Scientist: The surface to be covered is a patch of strands and neighboring loops, rich in valine and alanine, on a cupin type-1 domain-containing protein from unclassified Nitrososphaerota. The binder is a nanobody, numbered sequentially rather than by an antibody scheme.

The target, possibly one domain of the protein, is: MAGRGASQRARPEYFTGRVRLVEAARAGRGEATRVFDVRFYAGARTKLHSHTGPQVLVATAGSGSLVTYRRAGSRIVRVSRTRLSPGTAAYIPAGQLHTHGSTSAARMFSHIAVNLPARAGRESEAAWYDSDLSTYATRI

The starting nanobody is: EVQLVESGGGLVQAGGSLRLSCVASGITVRTASLAWYRQPPGNERDWVATIVYAFTVYADSVKGRFTVSRDNAKNTLYLQMNSLEPEDTATYYCWDIHRQIWGQGTLVTVSS

This is the structural model for those sequences.
């Protein structure tokens, strides 16, 4: 279960497999910055999404990847792929389409996610993209 | 122009302490996403610690011995290193995560 009152939870429809998400810190009620400890089991990944605020990922164990995309008309085009090994930190700008997660069917991948505030200090929110776009996460 | 300048390296005996500084210009340390890395002689750079806002994450090999802090008035990031071991010998680098900019590095040598 995600942190108190914030209600960010690992929902099965947003991931390609088993993921545990635990809120690691929150500075206080109403604080917009959120920090999560995220564990991806056996090749699990997020589906395609973006956040309204920036996000920093800090890989802590295992092997993972961050894949970014852009929209080109009615298509989604891959832009970059970054390996996430322990110690790798990645900055994801607000609005950046991406997927991330495990690259190993044999090992867990874990990272810290820091969800920075959106514009006007609002709490960052995820937007998940419908249709076949969600299947890109499974092809890494 | 964004610059990160490390200092404070030197020779220290095992068990000793040392504080490294990373002075920033062109960015504000208070809100920047920053990391410390180290490169042992003849090896690749290894992650040491990352700070994003008030949250710090450490490599297992340094947990409990190393501490990251900021001095916002001096626009400086610190790495306090205690209980140093010969395996901590490396050139230490400050890294801006968003802008992908490295400092020049500062050498720490830990003798037994």

Colleague: Every structure and binding effect here is a computational prediction, with no experimental measurement behind it. Each step alters the template, meaning the best design so far. We begin with the starting nanobody, which the predictions cannot place reliably on the target.

Scientist: What happens with threonine 50 to tyrosine in CDR2 and histidine 98 to leucine in CDR3?

Colleague: The pair ranks lower. One side chain grows and the other loses its polarity, but neither design has a dependable position on the target, so contacts cannot explain the difference. We keep the starting sequence.

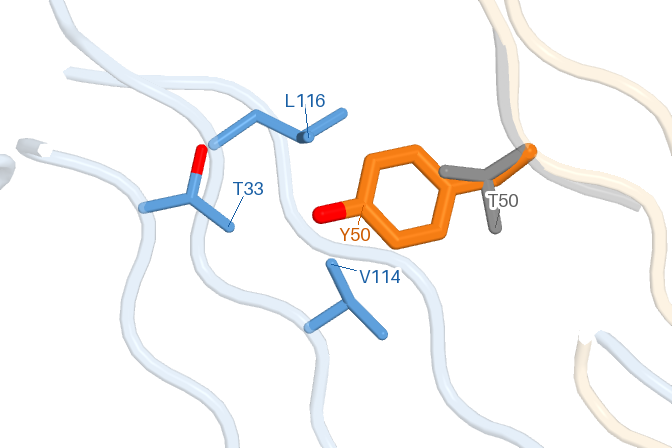
Threonine 50 to tyrosine near target Thr33, Val114 and Leu116, with the binders superimposed, the old side chain gray, the new one orange and target residues blue. Dashes in these pictures mark polar contacts in a single prediction; some don't hold up in repeat predictions, and the text doesn't count them.

Scientist: And serine 33 to glutamine in CDR1, with tyrosine 53 to histidine in CDR2?

Colleague: Predicted binding is stronger, and a well-defined complex appears. The binder's Gln33 lies against target Val56, Tyr91 and Leu116, while its His53 hydrogen-bonds to target Glu31 and rests on target Thr33. Glutamine reaches farther than serine, and histidine offers a compact polar ring. Either could be responsible, and both enter the template.

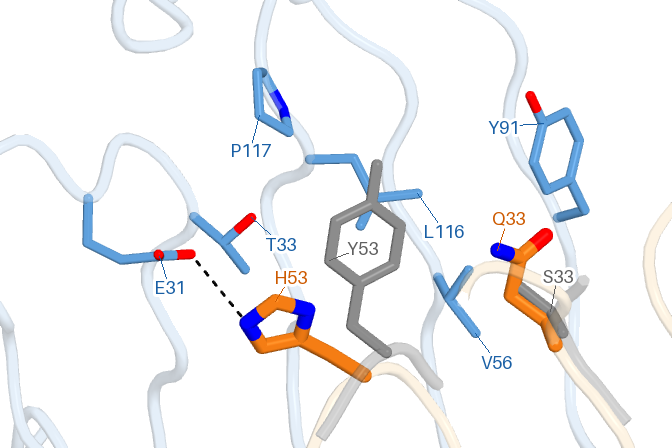
Tyrosine 53 to histidine and serine 33 to glutamine, with target Glu31, Thr33, Val56, Tyr91 and Leu116.

Scientist: How about valine 57 to isoleucine in CDR2, plus isoleucine 97 to glutamate in CDR3?

Colleague: That is computed to be unfavorable. In the template, Val57 grazes target Thr60 and Ile112, and Ile97 sits on target Ala89. The variant's placement is uncertain. A charge against alanine's methyl group is a plausible cost, though it cannot be separated from the other change. Neither is kept.

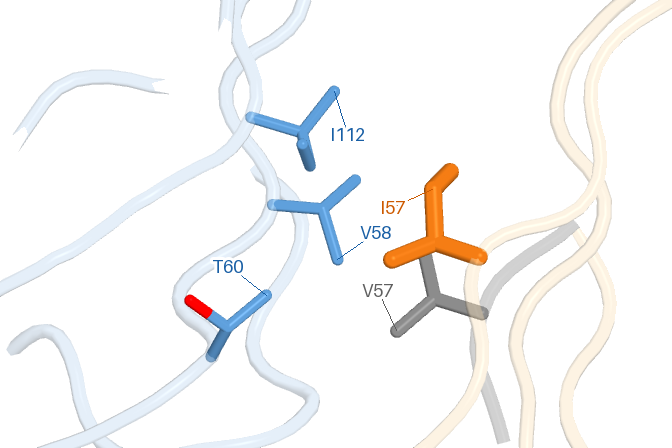
Valine 57 to isoleucine beside target Val58, Thr60 and Ile112.

Scientist: Suppose we take threonine 50 to arginine and phenylalanine 55 to tyrosine, both in CDR2?

Colleague: Predicted affinity decreases sharply, so the template stands. Its Thr50 leans on target Val58, and its Phe55 on target Val35 and Ile112. No reliable arrangement survives the changes. Long, charged arginine may fit poorly where a short side chain meets valine, but tyrosine's added hydroxyl could also contribute.

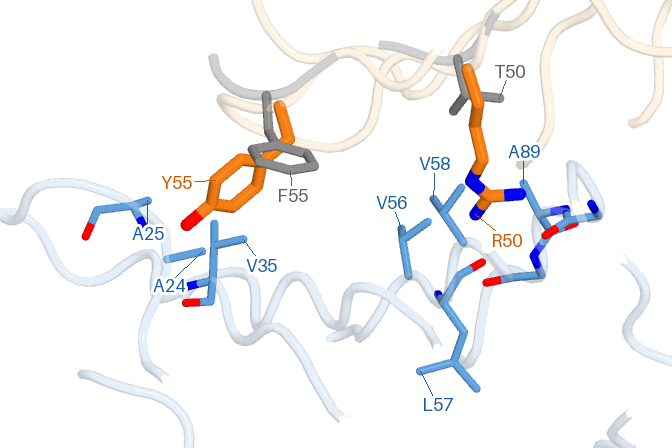
Threonine 50 to arginine and phenylalanine 55 to tyrosine, overlaid on the template complex near target Ala25, Val35, Val56 and Val58.

Scientist: What of glutamine 33 to leucine together with isoleucine 97 to leucine?

Colleague: Predicted binding is weaker, and both are dropped. The template's Gln33 meets target Val56, Tyr91 and Leu116, and its Ile97 meets Ala89. Leucine looks reasonable for such nonpolar neighbors, yet the complex becomes poorly defined. Glutamine's polar tip or isoleucine's branching may matter in ways these contacts do not reveal.

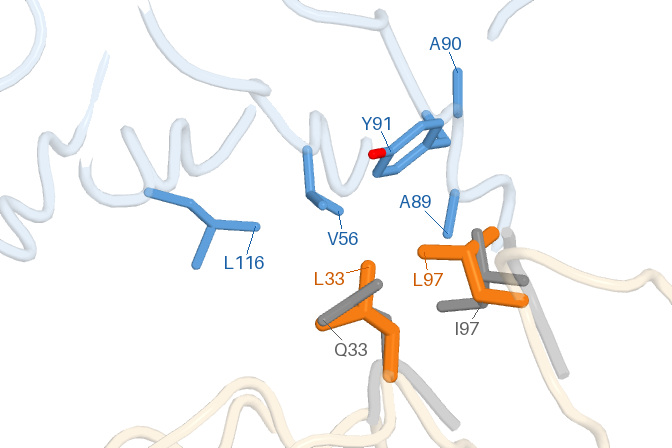
Isoleucine 97 to leucine and glutamine 33 to leucine, with target Val56, Ala89, Tyr91 and Leu116.

Scientist: Then glutamine 33 to tyrosine, with phenylalanine 55 to isoleucine?

Colleague: This ranks far lower and is set aside. A rigid ring replaces flexible glutamine by target Val56, Tyr91 and Leu116, while a branched chain replaces the flat ring by target Val35 and Ile112. Either shape could be a mismatch, but the variant is too uncertainly placed to tell.

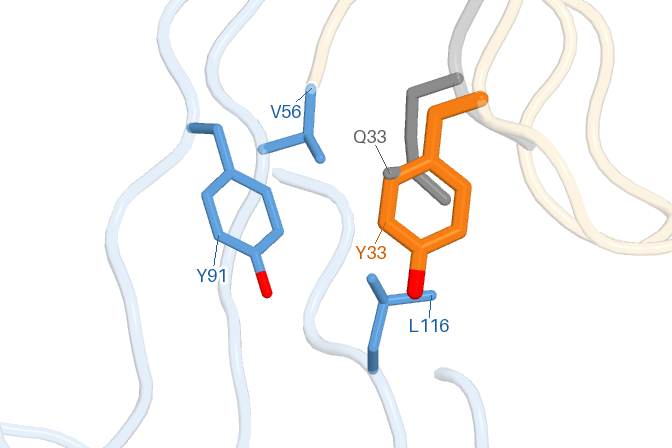
Glutamine 33 to tyrosine near target Val56, Tyr91 and Leu116.

Scientist: Where do valine 52 to asparagine, in CDR2, and isoleucine 97 to valine lead?

Colleague: To much weaker predicted binding. The template's Val52 nestles against target Val56 and Val114, where a polar amide would probably be poorly satisfied. Shortening Ile97 may also loosen its contact with target Ala89. With no trustworthy model of the new complex, both remain inferences, and the template is unchanged.

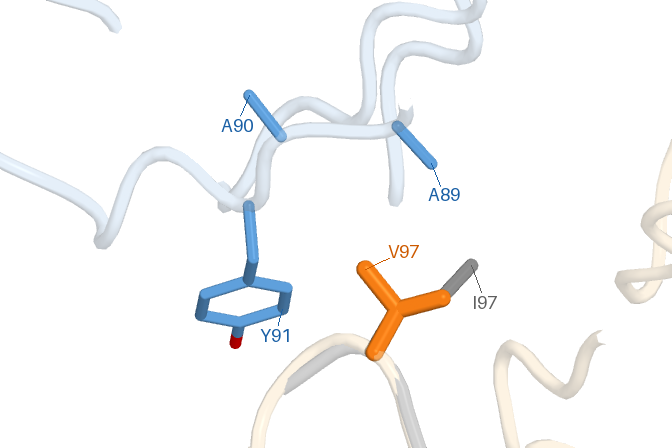
Isoleucine 97 to valine, overlaid on the template complex beside target Ala89, Ala90 and Tyr91.

Scientist: And valine 52 to leucine, alongside histidine 53 to serine?

Colleague: The combination is computed to be strongly unfavorable, and is discarded. It lacks a settled position on the target. Leucine stays nonpolar but needs more room by target Val56 and Val114. Serine may be too short to reproduce histidine's hydrogen bond to target Glu31 or its contact with target Thr33.

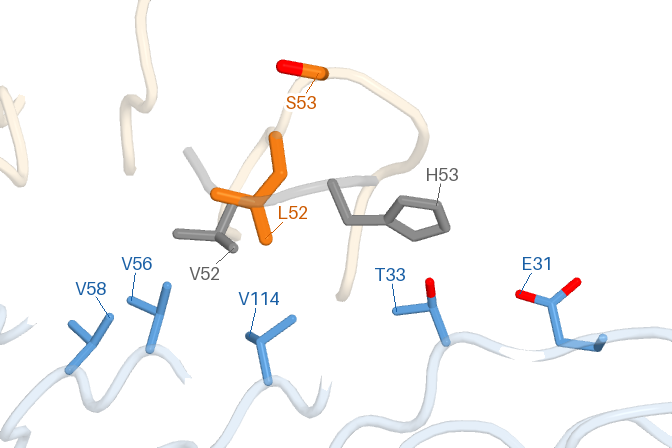
Valine 52 to leucine and histidine 53 to serine, with target Glu31, Thr33, Val56 and Val114.

Scientist: What about phenylalanine 55 to tyrosine, paired with isoleucine 97 to phenylalanine?

Colleague: Predicted affinity decreases. The template's contacts, Phe55 with target Val35 and Ile112 and Ile97 with target Ala89, give way to an uncertain arrangement. A ring at 97 may be too bulky. Tyr55 again has a companion change, so its own effect is unknown. Neither carries forward.

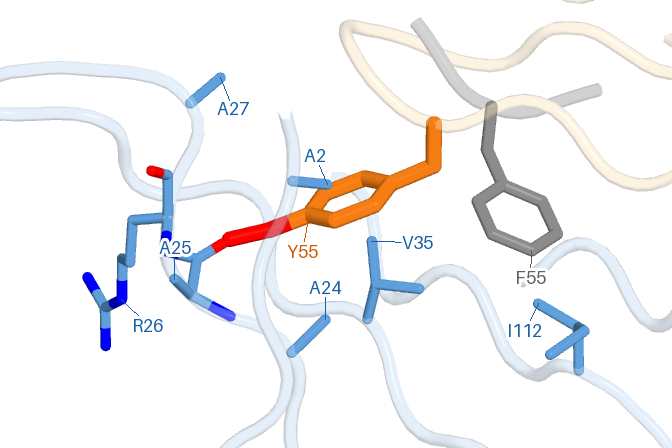
Phenylalanine 55 to tyrosine among target Ala24, Ala25, Val35 and Ile112.

Scientist: Take isoleucine 97 to leucine with histidine 98 to phenylalanine. How does that fare?

Colleague: It ranks much lower, leaving the template as it is. There, Ile97 contacts target Ala89 and His98 lies against target Tyr91. Phenylalanine could in principle stack with tyrosine, but no dependable complex emerges. Losing polarity at 98 may hurt, as may reshaping 97.

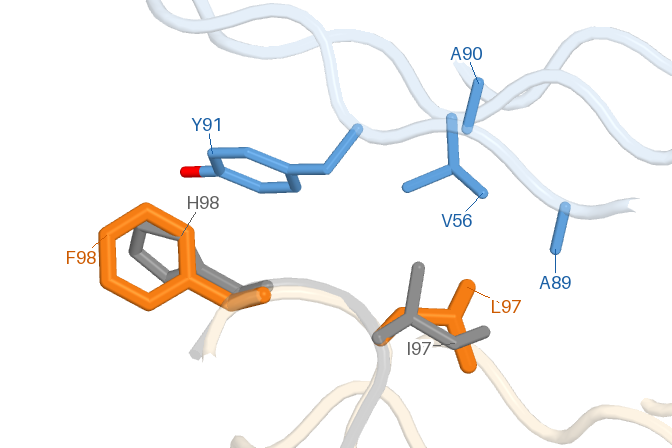
Isoleucine 97 to leucine and histidine 98 to phenylalanine, near target Val56, Ala89 and Tyr91.

Scientist: What does valine 52 to tyrosine do alone?

Colleague: Predicted binding is far weaker, and this time one change accounts for it. Valine fits against target Val56 and Val114, whereas the tyrosine variant cannot be placed reliably. Together with the asparagine and leucine variants, this suggests a site suited to something both small and nonpolar. Val52 stays.

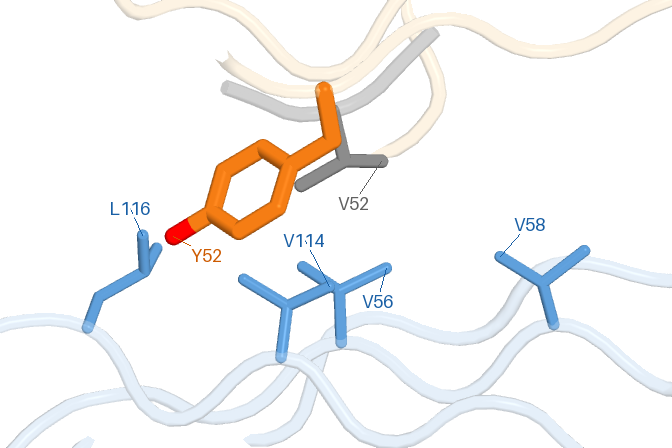
Valine 52 to tyrosine, overlaid on the template complex near target Val56, Val58, Val114 and Leu116.

Scientist: And phenylalanine 55 to histidine by itself?

Colleague: Predicted affinity is essentially unchanged. Histidine keeps the contact with target Val35 but gives up the one with Ile112. A smaller, more polar ring seems to be tolerated, so the Ile112 contact may be dispensable here. The template retains phenylalanine.

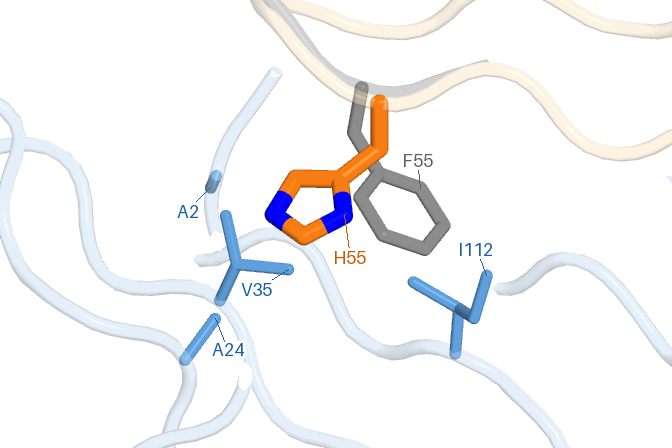
Phenylalanine 55 to histidine beside target Ala24, Val35 and Ile112.

Scientist: How does phenylalanine 55 to tyrosine do with histidine 98 to arginine?

Colleague: That pair is computed to be favorable, and both join the template. Tyr55 still rests on target Val35, though no longer on Ile112, and Arg98 takes over histidine's contact with target Tyr91. Arginine's flat, charged end can lie well against an aromatic ring, but the contacts do not establish which change helps. The earlier losses with Tyr55 may have come from its companions.

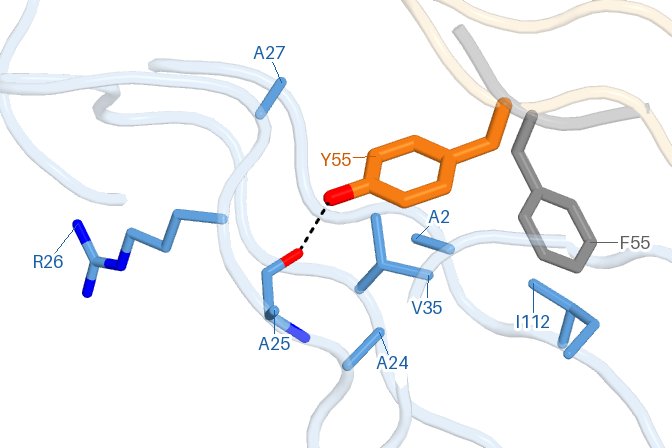
Phenylalanine 55 to tyrosine, with target Ala24, Ala25, Val35 and Ile112.

Scientist: What comes of threonine 56 to aspartate in CDR2 and tryptophan 95 to aspartate at the base of CDR3?

Colleague: Predicted affinity decreases steeply, and both are rejected. The template's Thr56 makes no consistent target contact and its Trp95 only brushes target Ala89, so direct contacts hardly explain why the complex becomes uncertain. Tryptophan may support the binder's own structure, or the added negative charges may be unwelcome near this largely nonpolar patch.

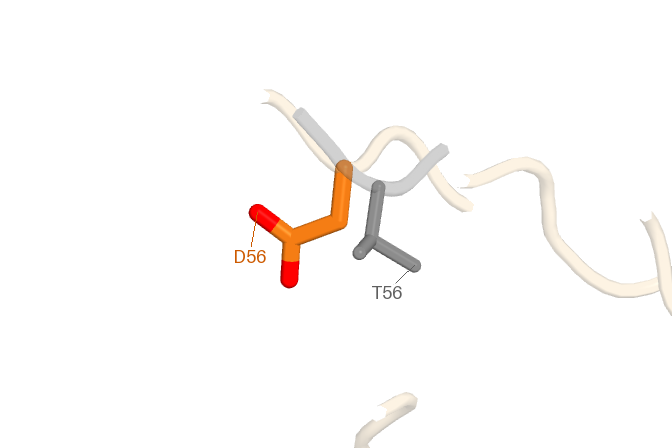
Threonine 56 to aspartate, with no target residue close enough to be drawn.

Scientist: And arginine 98 to leucine on its own?

Colleague: It is computed to be highly unfavorable, so Arg98 remains. Arginine lies against target Tyr91, while leucine leaves the binder without a clear placement. Considering the histidine and phenylalanine variants too, I infer that this position prefers a flat, polar group to a purely hydrophobic one.

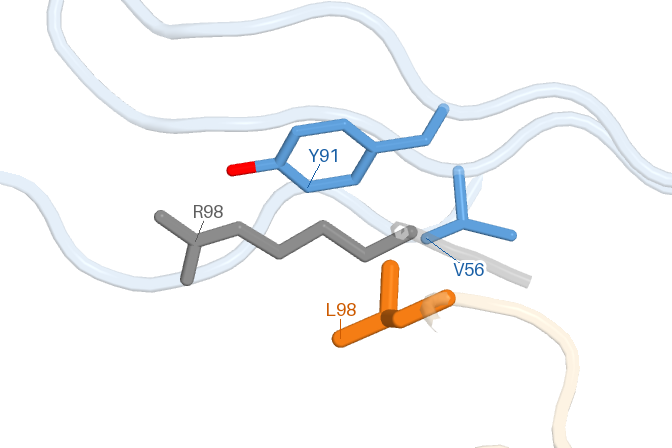
Arginine 98 to leucine near target Val56 and Tyr91.

Scientist: What about threonine 56 to isoleucine with valine 57 to leucine?

Colleague: The design ranks about level with the template, which we keep. The binder's position 56 makes no lasting target contact with either side chain. Its Leu57 settles against target Val58, Thr60 and Ile112, where valine only grazes the latter two. Fuller contact does not necessarily bring stronger predicted binding.

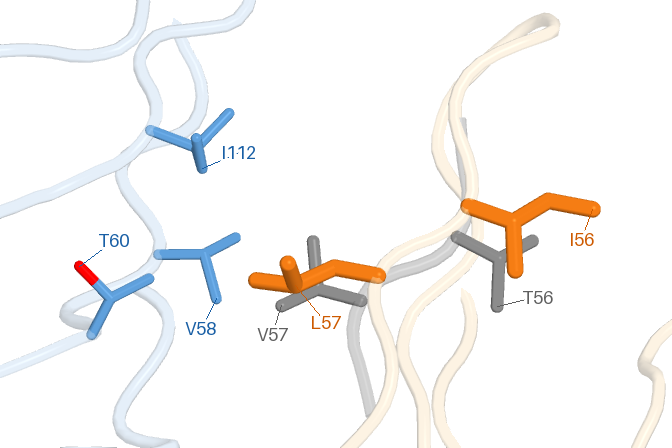
Valine 57 to leucine and threonine 56 to isoleucine, with target Val58, Thr60 and Ile112.

Scientist: And alanine 54 to tryptophan in CDR2?

Colleague: Predicted affinity increases greatly, and the change enters the template. Alanine makes no sustained target contact, but tryptophan spreads across target Ala25, Arg26, Ala27, Glu31, Thr33 and Val35. Its broad ring probably fills space left empty beside the target's loops. The binder's neighboring residues adjust too: His53 trades its hydrogen bond to target Glu31 for one to target Thr33, and Tyr55 gains contact with target Ala25.

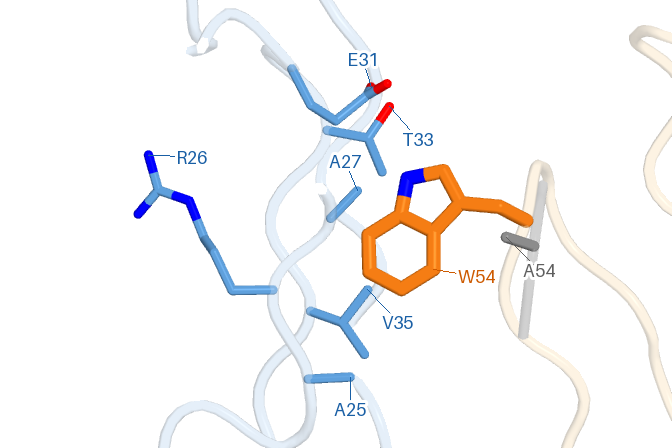
Alanine 54 to tryptophan among target Ala25, Arg26, Ala27, Glu31, Thr33 and Val35.

Scientist: Which design is best overall?

Colleague: The one carrying Gln33, His53, Trp54, Tyr55 and Arg98. It ranks far higher than the start and its modelled interface is well defined, though whether it really binds is unknown.

Its sequence is: EVQLVESGGGLVQAGGSLRLSCVASGITVRTAQLAWYRQPPGNERDWVATIVHWYTVYADSVKGRFTVSRDNAKNTLYLQMNSLEPEDTATYYCWDIRRQIWGQGTLVTVSS

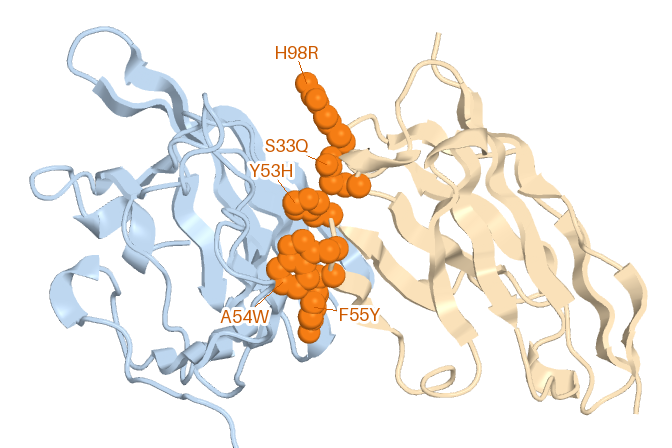
The whole final complex, with the target pale blue, the binder pale orange and side chains that differ from the start as orange spheres.

Scientist: So what does this target want from a binder?

Colleague: The predictions favor a CDR2 with rings toward the target's loops and compact side chains on its strands. Tryptophan at 54, covering target Ala25 to Ala27 and their neighbors, is the clearest single gain. Beside it, His53 hydrogen-bonds to target Thr33 and touches Leu116, while Tyr55 meets target Ala25, Val35 and Ile112. Other rings seem acceptable at 55. Against the strands, the binder's Val52 meets target Val56 and Val114, its Thr50 meets Val58, and its Val57, where leucine appears tolerated, meets Val58 and Ile112.

Around target Tyr91, the predictions favor polar side chains able to lie along a surface, namely Gln33 and Arg98. The binder's Ile97 covers target Ala89. Its framework also contributes at target Gly87, where Trp47 makes contact and Tyr37 hydrogen-bonds to the backbone, though neither is varied.

The clearest things to avoid are tyrosine at 52 and leucine at 98, each computed to be costly alone. On the less certain evidence of paired changes, the predictions also discourage bulk at 50, replacing Gln33 or Ile97, shortening His53, and putting aspartate at both 56 and 95.